# Side-chain swaps in a minibinder against a bacterial CHAP domain protein

The target was a bacterial CHAP domain-containing protein, and the binder had 68 residues.

Target sequence: MVATGPDALAWNSYDYKGVCPSPNGGKQIDDRWGMWECECTSYSADKLNERGVPFRWNYKSTNWGSAGHWLSAAKATGTPYGTYPRRGDVAWWSFGHVAYVDAVDSYGNVTISEYNWSWNRNFNTRTLKRGTSSYPNYFIRF

Starting binder: MKLEIRFKGELLPAELLEEDPQGIAIVRFRTKKGKEYIVRAKREGDVYVARAKDDPEVGDRTIAIIEQ

Folding the sequences together gives this model.
């Protein structure tokens, strides 16, 4: 019998999962990409590097920094972005969050994986329906 | 539901756009000059709380529930 985990589509391969600082007063700690461990940018950087994008905080000589800056950094570096998703995109929200697009269905709904969605420094997955308020503002295509 | 936020010295209506099962909400408000803000906030009892780390201009902010 083949066992499958409850998160087969969004399996958590994040390098820092087991060493996350407490969401209740734990320090912000830099990961190897210059992002804060167990926050949304670190998780997204991990996923990008996992698939061969050499992402770090200073990608293409531009400060990517906090999640809210990623769209302006994409513009400054000529990194493509748009409103239609593809698997492997970084989903971006104007209120300062990023997530990794693991799947897109034929209606444009996205399944994402992320850290710190609820400010708990932990793994989360969501499926977001196109046209709802929770749908990403943009998708950044590395 | 009716929400209210004090922002830059003004009391402004705010709108709950969506809330997920974890209590994470997307809230919209506009200044009297029409500038729109959309923020992530977490339900904390009888209020929603936004954090400066998301948007330093909005900052740490309590959004009151004034009518269910």
């Amino acid at each position: 019998m083949v066992a499958t985990g409850p998160d087969a589509l969004a399996w958590n391969s994040y390098d820092y999962k087991g060493v996350c600082p407490s969401p209740n007063g734990g320090k912000q700690i830099d990961d190897r990409w210059g992002m804060w461990e167990c926050e949304c940018t670190s998780y997204s950087a991990d996923k990008l590097n996992e698939r061969g994008v050499p992402f770090r905080w200073n990608y293409k000589s531009t400060n990517w920094g906090s999640a809210g800056h990623w769209l302006s950094a994409a513009k400054a570096t000529g990194t493509p972005y748009g409103t239609y998703p593809r698997r492997g995109d970084v989903a971006w929200w104007s209120f300062g969050h990023v997530a990794y697009v693991d799947a897109v269905d034929s209606y444009g709904n996205v399944t994402i994986s992320e850290y710190n969605w609820s400010w708990n420094r932990n793994f989360n997955t969501r499926t977001l329906k196109r046209g709802t308020s929770s749908y990403p503002n943009y998708f950044i295509r590395f | 539901m009716k929400l209210e936020i004090r922002f830059k010295g003004e009391l402004l209506p705010a709108e709950l756009l969506e809330e997920d099962p974890q209590g994470i909400a997307i809230v919209r408000f506009r200044t009297k000059k029409g500038k729109e803000y959309i923020v992530r906030a977490k339900r904390e009892g009888d209020v929603y709380v936004a954090r400066a780390k998301d948007d330093p201009e909005v900052g740490d902010r309590t959004i009151a529930i004034i009518e269910q």

The site on the target combined strand residues Gly96, His97 and Asn124 with loop residues Phe95, Asn116 to Trp119, and Thr132 to Ser134. The binder met it with several strands and their neighboring loops.

All structures and outcomes here were computed rather than measured, with each effect judged by comparing predicted interfaces. Each variant was built on the best design so far, called the reference, and compared with it.

## Q22P/K53D

Q22P/K53D reduced predicted binding. In the binder's loops, Gln22 had hydrogen-bonded to target Ser118 and Asn124, while Lys53 had leaned on target Trp36 and formed a salt bridge with Glu39. Proline lacks glutamine's amide, and aspartate reverses lysine's charge. Either could have mattered, but the variant could not be placed reliably on the target.

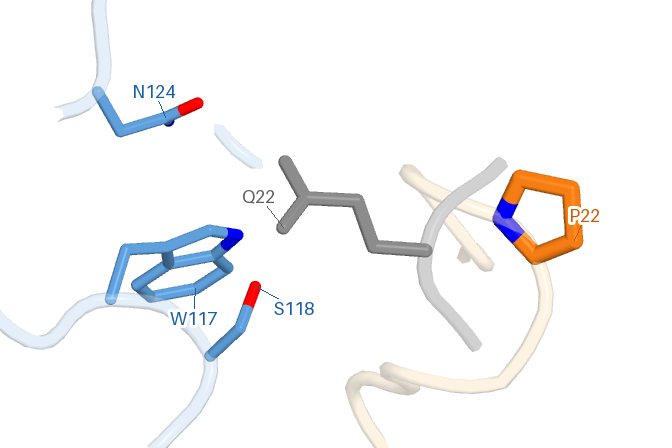
Q22P near target Trp117, Ser118 and Asn124, with the old side chain gray, the new one orange and target residues blue, as in all close-ups. Only one of the repeated predictions is pictured each time, with dashes for its possible hydrogen bonds; the text follows the consensus of the predictions, so the two can differ.

## E18P/I38V

With E18P/I38V, predicted binding was greatly reduced. Binder Glu18, in strand 2, had hydrogen-bonded to the backbone of target Ser133 and Ser134 and to the Ser134 side chain. Binder Ile38, in strand 4, had only grazed target Phe95. No dependable model emerged, but proline is the likelier cause, since it removes the carboxylate and fits strands poorly.

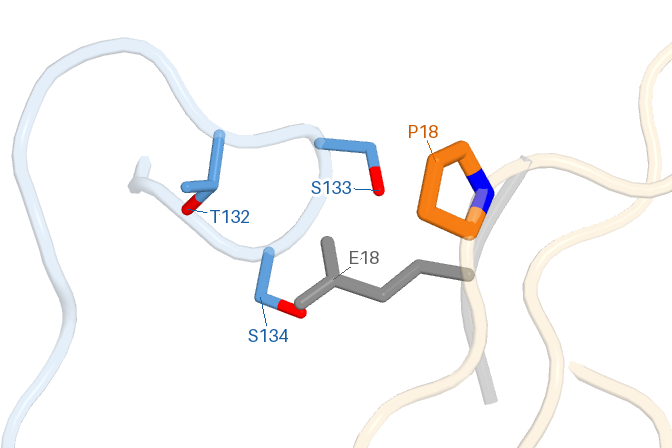
E18P beside target Thr132, Ser133 and Ser134.

## V49R/A50V

Predicted binding improved with V49R/A50V, which became the reference. Both binder positions lay in strand 5 and had just brushed target Trp119. Arg49 still did, Val50 made no steady contact, and binder Ile26 lost its packing against target Ser134. These changes do not explain the gain, though valine generally suits strands better than alanine.

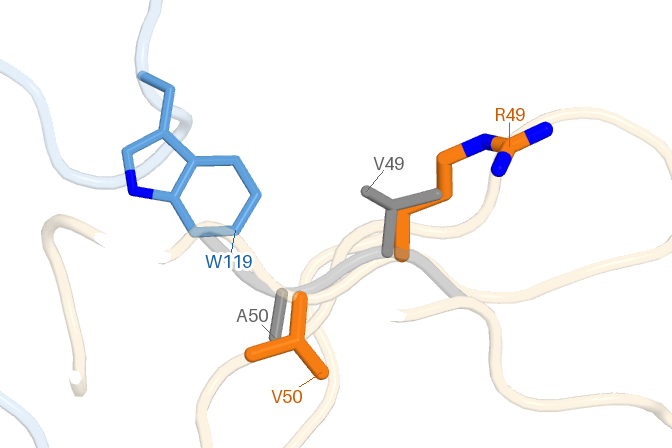
V49R and A50V with target Trp119.

## D20Y/A41Y

D20Y/A41Y sharply reduced predicted binding and left the binder's placement uncertain. Binder Asp20, in strand 2, had hydrogen-bonded to target Trp117, and Ala41, in strand 4, had lightly touched target Trp119. Two bulky rings may have broken that bond or crowded the site.

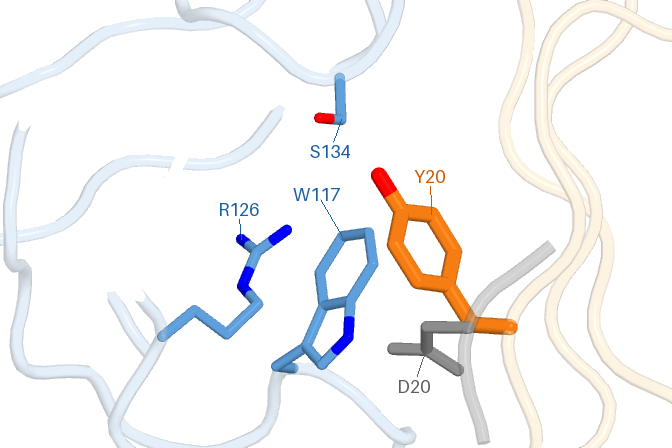
D20Y with target Trp117, Arg126 and Ser134.

## L17S/D54A

The L17S/D54A variant showed reduced predicted binding. In strand 2, binder Leu17 had rested against target Ser133, which the smaller serine only skimmed. In a binder loop, Ala54 kept the packing against target Trp119 but could not make the hydrogen bond that Asp54 had. Binder Glu18 also lost its hydrogen bonds to target Ser133 and Ser134, although binder Ile26 regained contact with Ser134. The lost polar contacts probably outweighed that gain.

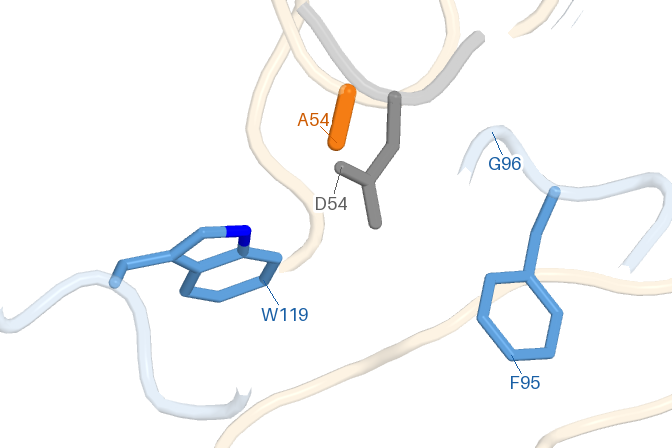
D54A with target Phe95, Gly96 and Trp119.

## L12V/A64E

L12V/A64E improved predicted binding and was carried forward. Neither binder position, in strands 2 and 6 respectively, touched the target steadily before or after. Binder Ile26 again settled against target Ser134, so any benefit was presumably indirect.

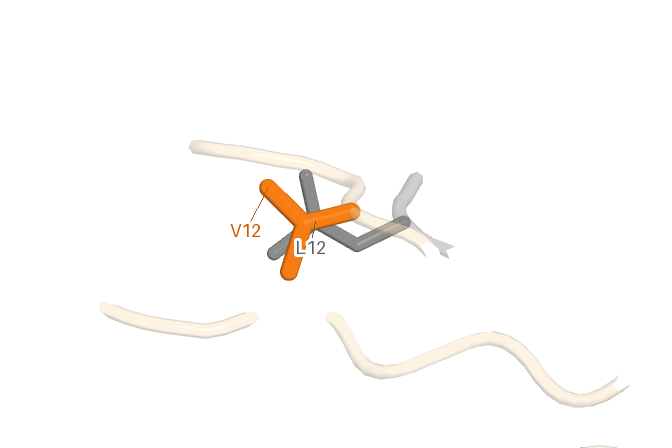
L12V, with no target residue close enough to be drawn.

## K42Q/R49L

Swapping in K42Q/R49L reduced predicted binding. Binder Gln42, in strand 4, lay against target Trp119 as lysine had, and Leu49 remained marginal. Nearby, binder Arg40 traded hydrogen bonds to target Gly96 and His97 for one to the Asn116 backbone, and binder Ile24 reached target Trp119. The contacts give no clear cause, but both swaps removed a positive charge near an indole ring, which can attract cations.

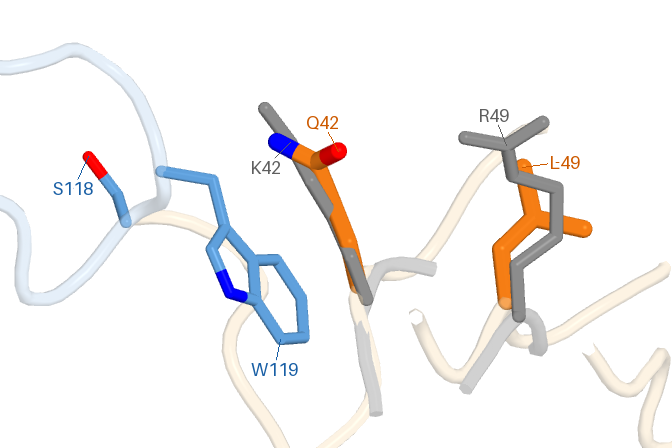
K42Q and R49L with target Ser118 and Trp119.

## R40L/K42Y

Predicted binding was heavily reduced by R40L/K42Y, and no reliable complex was modelled. Binder Arg40, in strand 4, had lain against target Phe95, His97, Trp117 and Trp119, hydrogen-bonding to His97 and the backbone of Gly96 and Trp117. Arginine's flat, charged tip suits aromatic rings and backbone carbonyls alike, whereas leucine offers only nonpolar contact. Tyrosine in place of binder Lys42 may also have crowded target Trp119.

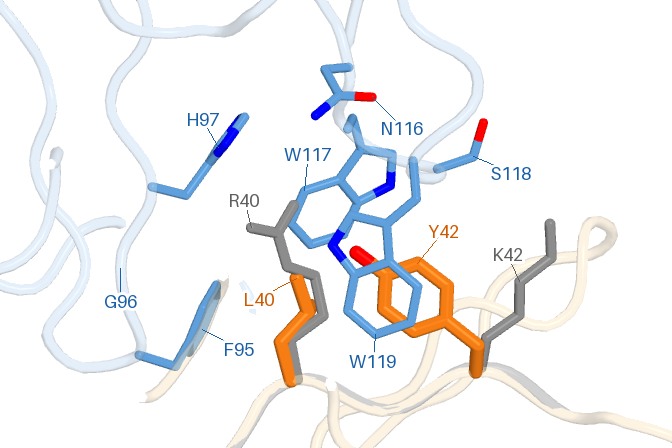
R40L and K42Y laid onto the earlier design's pose, with target residues including Phe95, His97, Trp117 and Trp119.

## R40N/K42R

R40N/K42R also brought a large reduction in predicted binding, with no trustworthy placement. Asparagine can donate hydrogen bonds, but it is uncharged and probably too short to span the rings that binder Arg40 had touched. An arginine replacing binder Lys42, beside target Trp119, did not make up for it.

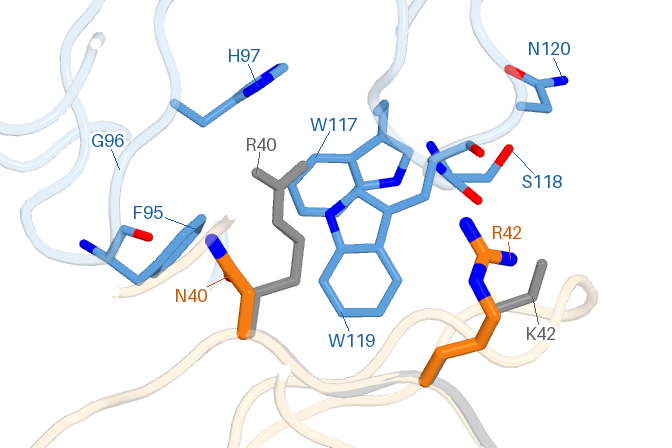
R40N and K42R laid onto the earlier design's pose, with target residues including Phe95, His97, Trp117 and Trp119.

## I24Y/I38M

For I24Y/I38M, predicted binding was much reduced. Binder Ile24, in strand 3, had nestled against target Trp117 and Ser118, while Ile38 had grazed target Ser94 and Phe95. Tyrosine may have been too large for the former spot, though the modelled complex was too uncertain to show this.

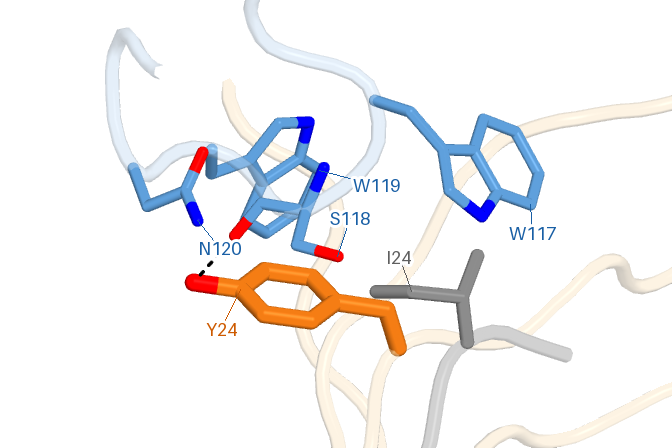
I24Y with target Trp117, Ser118, Trp119 and Asn120.

## K53D/D60N

K53D/D60N improved predicted binding and became the reference. Binder Lys53 had formed a salt bridge with target Glu39 but also sat near the like charge of target Arg121. Asp53 made no steady contact, and neither did binder loop position 60 before or after. Relieving the repulsion may have helped, though neither swap was tested alone. The outcome also points to Q22P as the likelier problem in the first variant.

Elsewhere, binder Ile26 lost contact with target Ser134, and binder Arg40 exchanged its bonds to target Gly96 and His97 for one to the Asn116 backbone. The same exchange had occurred with K42Q/R49L, so it did not itself decide the outcome.

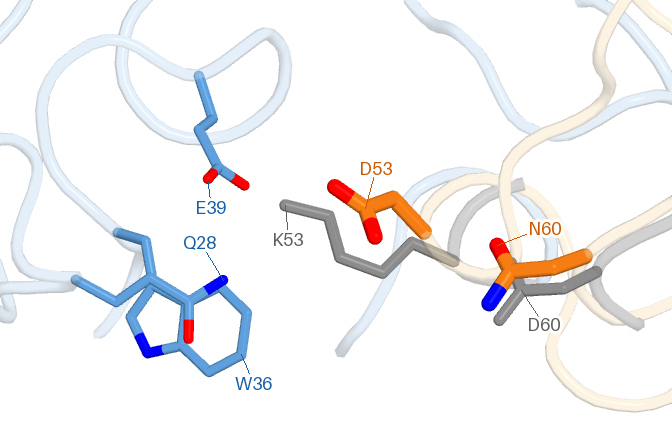
K53D and D60N with target Gln28, Trp36 and Glu39.

## L17Y/I38F

L17Y/I38F reduced predicted binding substantially. Binder Tyr17 kept leucine's contact with target Ser133, and Phe38 pressed against target Phe95, which isoleucine had scarcely reached. However, binder Glu18 lost its hydrogen bonds to the backbone of target Ser133 and Ser134. The added bulk may have gained packing at the expense of polar fit.

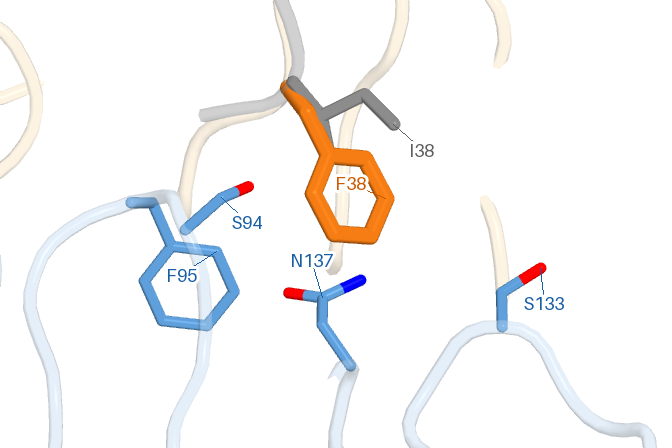
I38F with target Ser94, Phe95, Ser133 and Asn137.

## K42R/R51D

A large reduction in predicted binding followed K42R/R51D. Like lysine, binder Arg42 hydrogen-bonded to the target's Ser118 backbone and lay against Trp119. Binder loop residue 51 still touched that tryptophan, and binder Ile24 now did too. The contacts alone do not explain the loss, but a carboxylate is plausibly a poorer partner than arginine for an electron-rich ring.

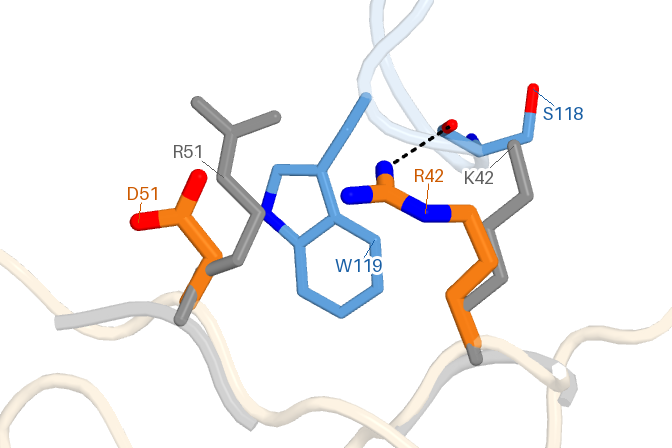
K42R and R51D with target Ser118 and Trp119.

## Q22D/I26M

Q22D/I26M left predicted binding greatly reduced and the binder's position unresolved. Binder Gln22 had bonded to target Ser118 and Asn124, and Ile26, in strand 3, had rested on target Phe95. Aspartate is shorter than glutamine and lacks its donor group, while flexible methionine may have fitted the ring less snugly than isoleucine.

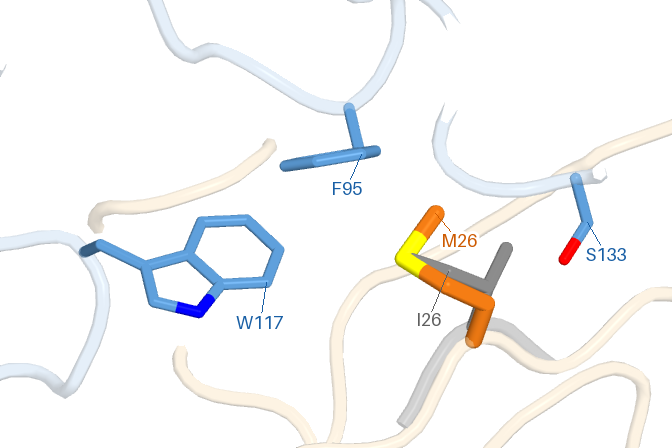
I26M with target Phe95, Trp117 and Ser133.

## Q22D/R49I

With Q22D/R49I, predicted binding was again far reduced. Binder Asp22 made no steady contact, giving up the hydrogen bonds to target Ser118 and Asn124. Binder Ile49 brushed target Trp119 much as arginine had. The missing bonds are the clearest explanation, although the lost charge at position 49 may have contributed.

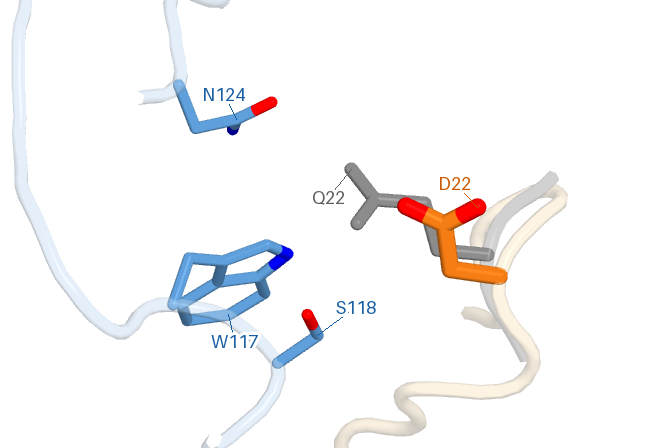
Q22D with target Trp117, Ser118 and Asn124.

## R40L/D54V

R40L/D54V severely reduced predicted binding and gave no dependable complex. Binder Arg40 had bonded to the backbone of target Asn116 and Trp117 amid the aromatic rings, and binder Asp54 had bonded to target Trp119. Neither nonpolar replacement could supply those hydrogen bonds.

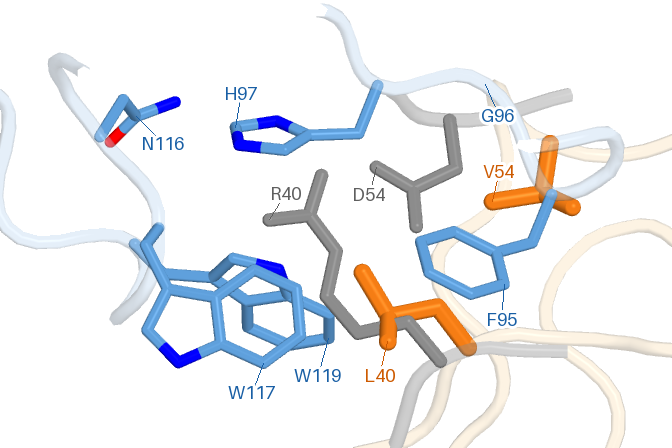
R40L and D54V with target residues including Phe95, Asn116, Trp117 and Trp119.

## R40H/D54E

Predicted binding was strongly reduced with R40H/D54E as well, and the placement was again uncertain. Histidine is shorter than binder Arg40 and usually neutral, so it probably could not serve both the target's rings and its backbone. Glutamate kept the charge of binder Asp54, but its extra length may have misaligned the bond to target Trp119.

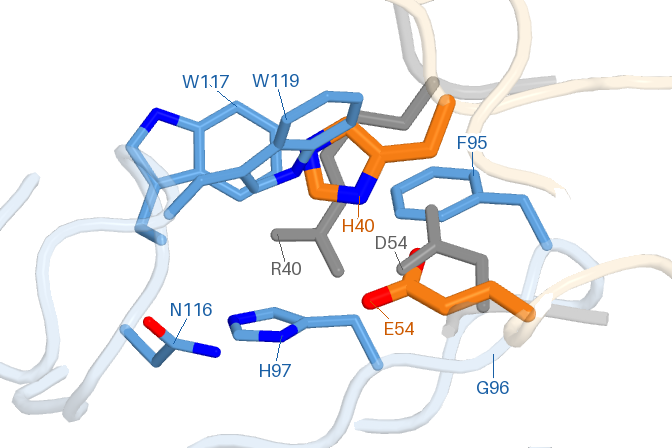
R40H and D54E with target residues including Phe95, His97, Trp117 and Trp119.

## L17Y/E18D

L17Y/E18D reduced predicted binding by a wide margin. Binder Tyr17 still met target Ser133, and Asp18 kept glutamate's hydrogen bonds while adding packing against target Ser134. Binder Ile24 and Ile26 gained contacts too, but Arg40 lost its bond to the target's Asn116 backbone. Earlier references had lacked that bond, so the contacts explain little. Tyr17, shared with another poor variant, is a suspect.

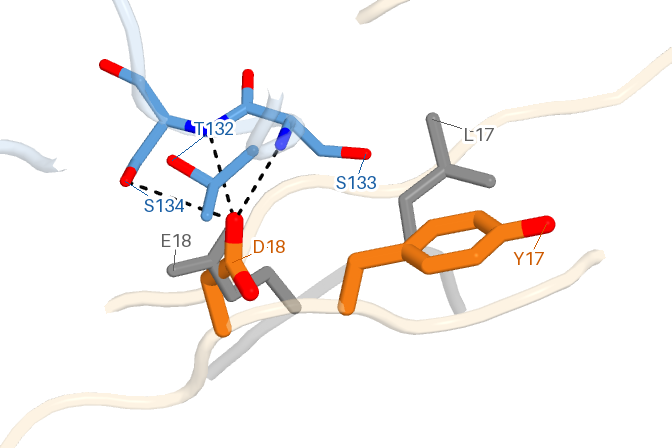
E18D and L17Y with target Thr132, Ser133 and Ser134.

## The final design

The best design carried L12V/V49R/A50V/K53D/D60N/A64E. Its predicted binding was greatly improved over the start, and its interface was modelled with confidence.

Final binder: MKLEIRFKGELVPAELLEEDPQGIAIVRFRTKKGKEYIVRAKREGDVYRVRADDDPEVGNRTIEIIEQ

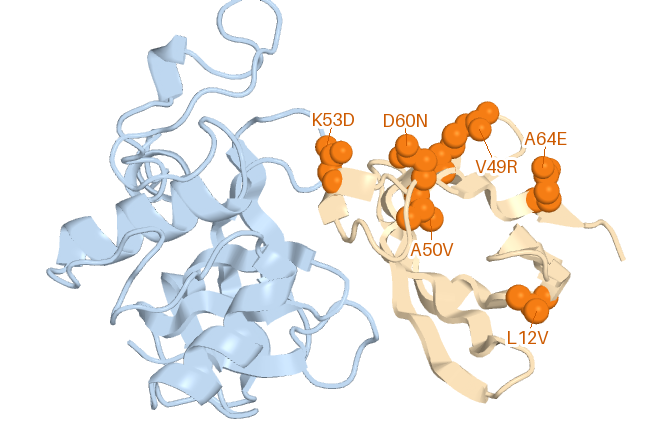
The whole final complex, with the target pale blue, the binder pale orange and side chains that differ from the start as orange spheres.

## What this target wants from a binder

The predictions favor an arginine at binder position 40, reaching among target Phe95, His97, Trp117 and Trp119 and donating hydrogen bonds to the backbone. Around target Trp119, they favor the binder's cationic Lys42 and Arg51 and its hydrogen-bonding Asp54.

They also favor well-matched polar side chains on the binder: Glu18 for target Ser133 and Ser134, Asp20 for Trp117, and Gln22 for Ser118 and Asn124. Medium-sized aliphatic residues suit the packing positions, as with binder Leu17, Ile24 and Ile26.

The predictions argue against replacing Arg40, shortening Gln22, or introducing prolines or bulky aromatics at these contacts. The gains came at the binder's margins or away from the site, and one involved giving up a salt bridge that sat beside a like charge. Because all swaps came in pairs, these preferences for single positions remain inferences.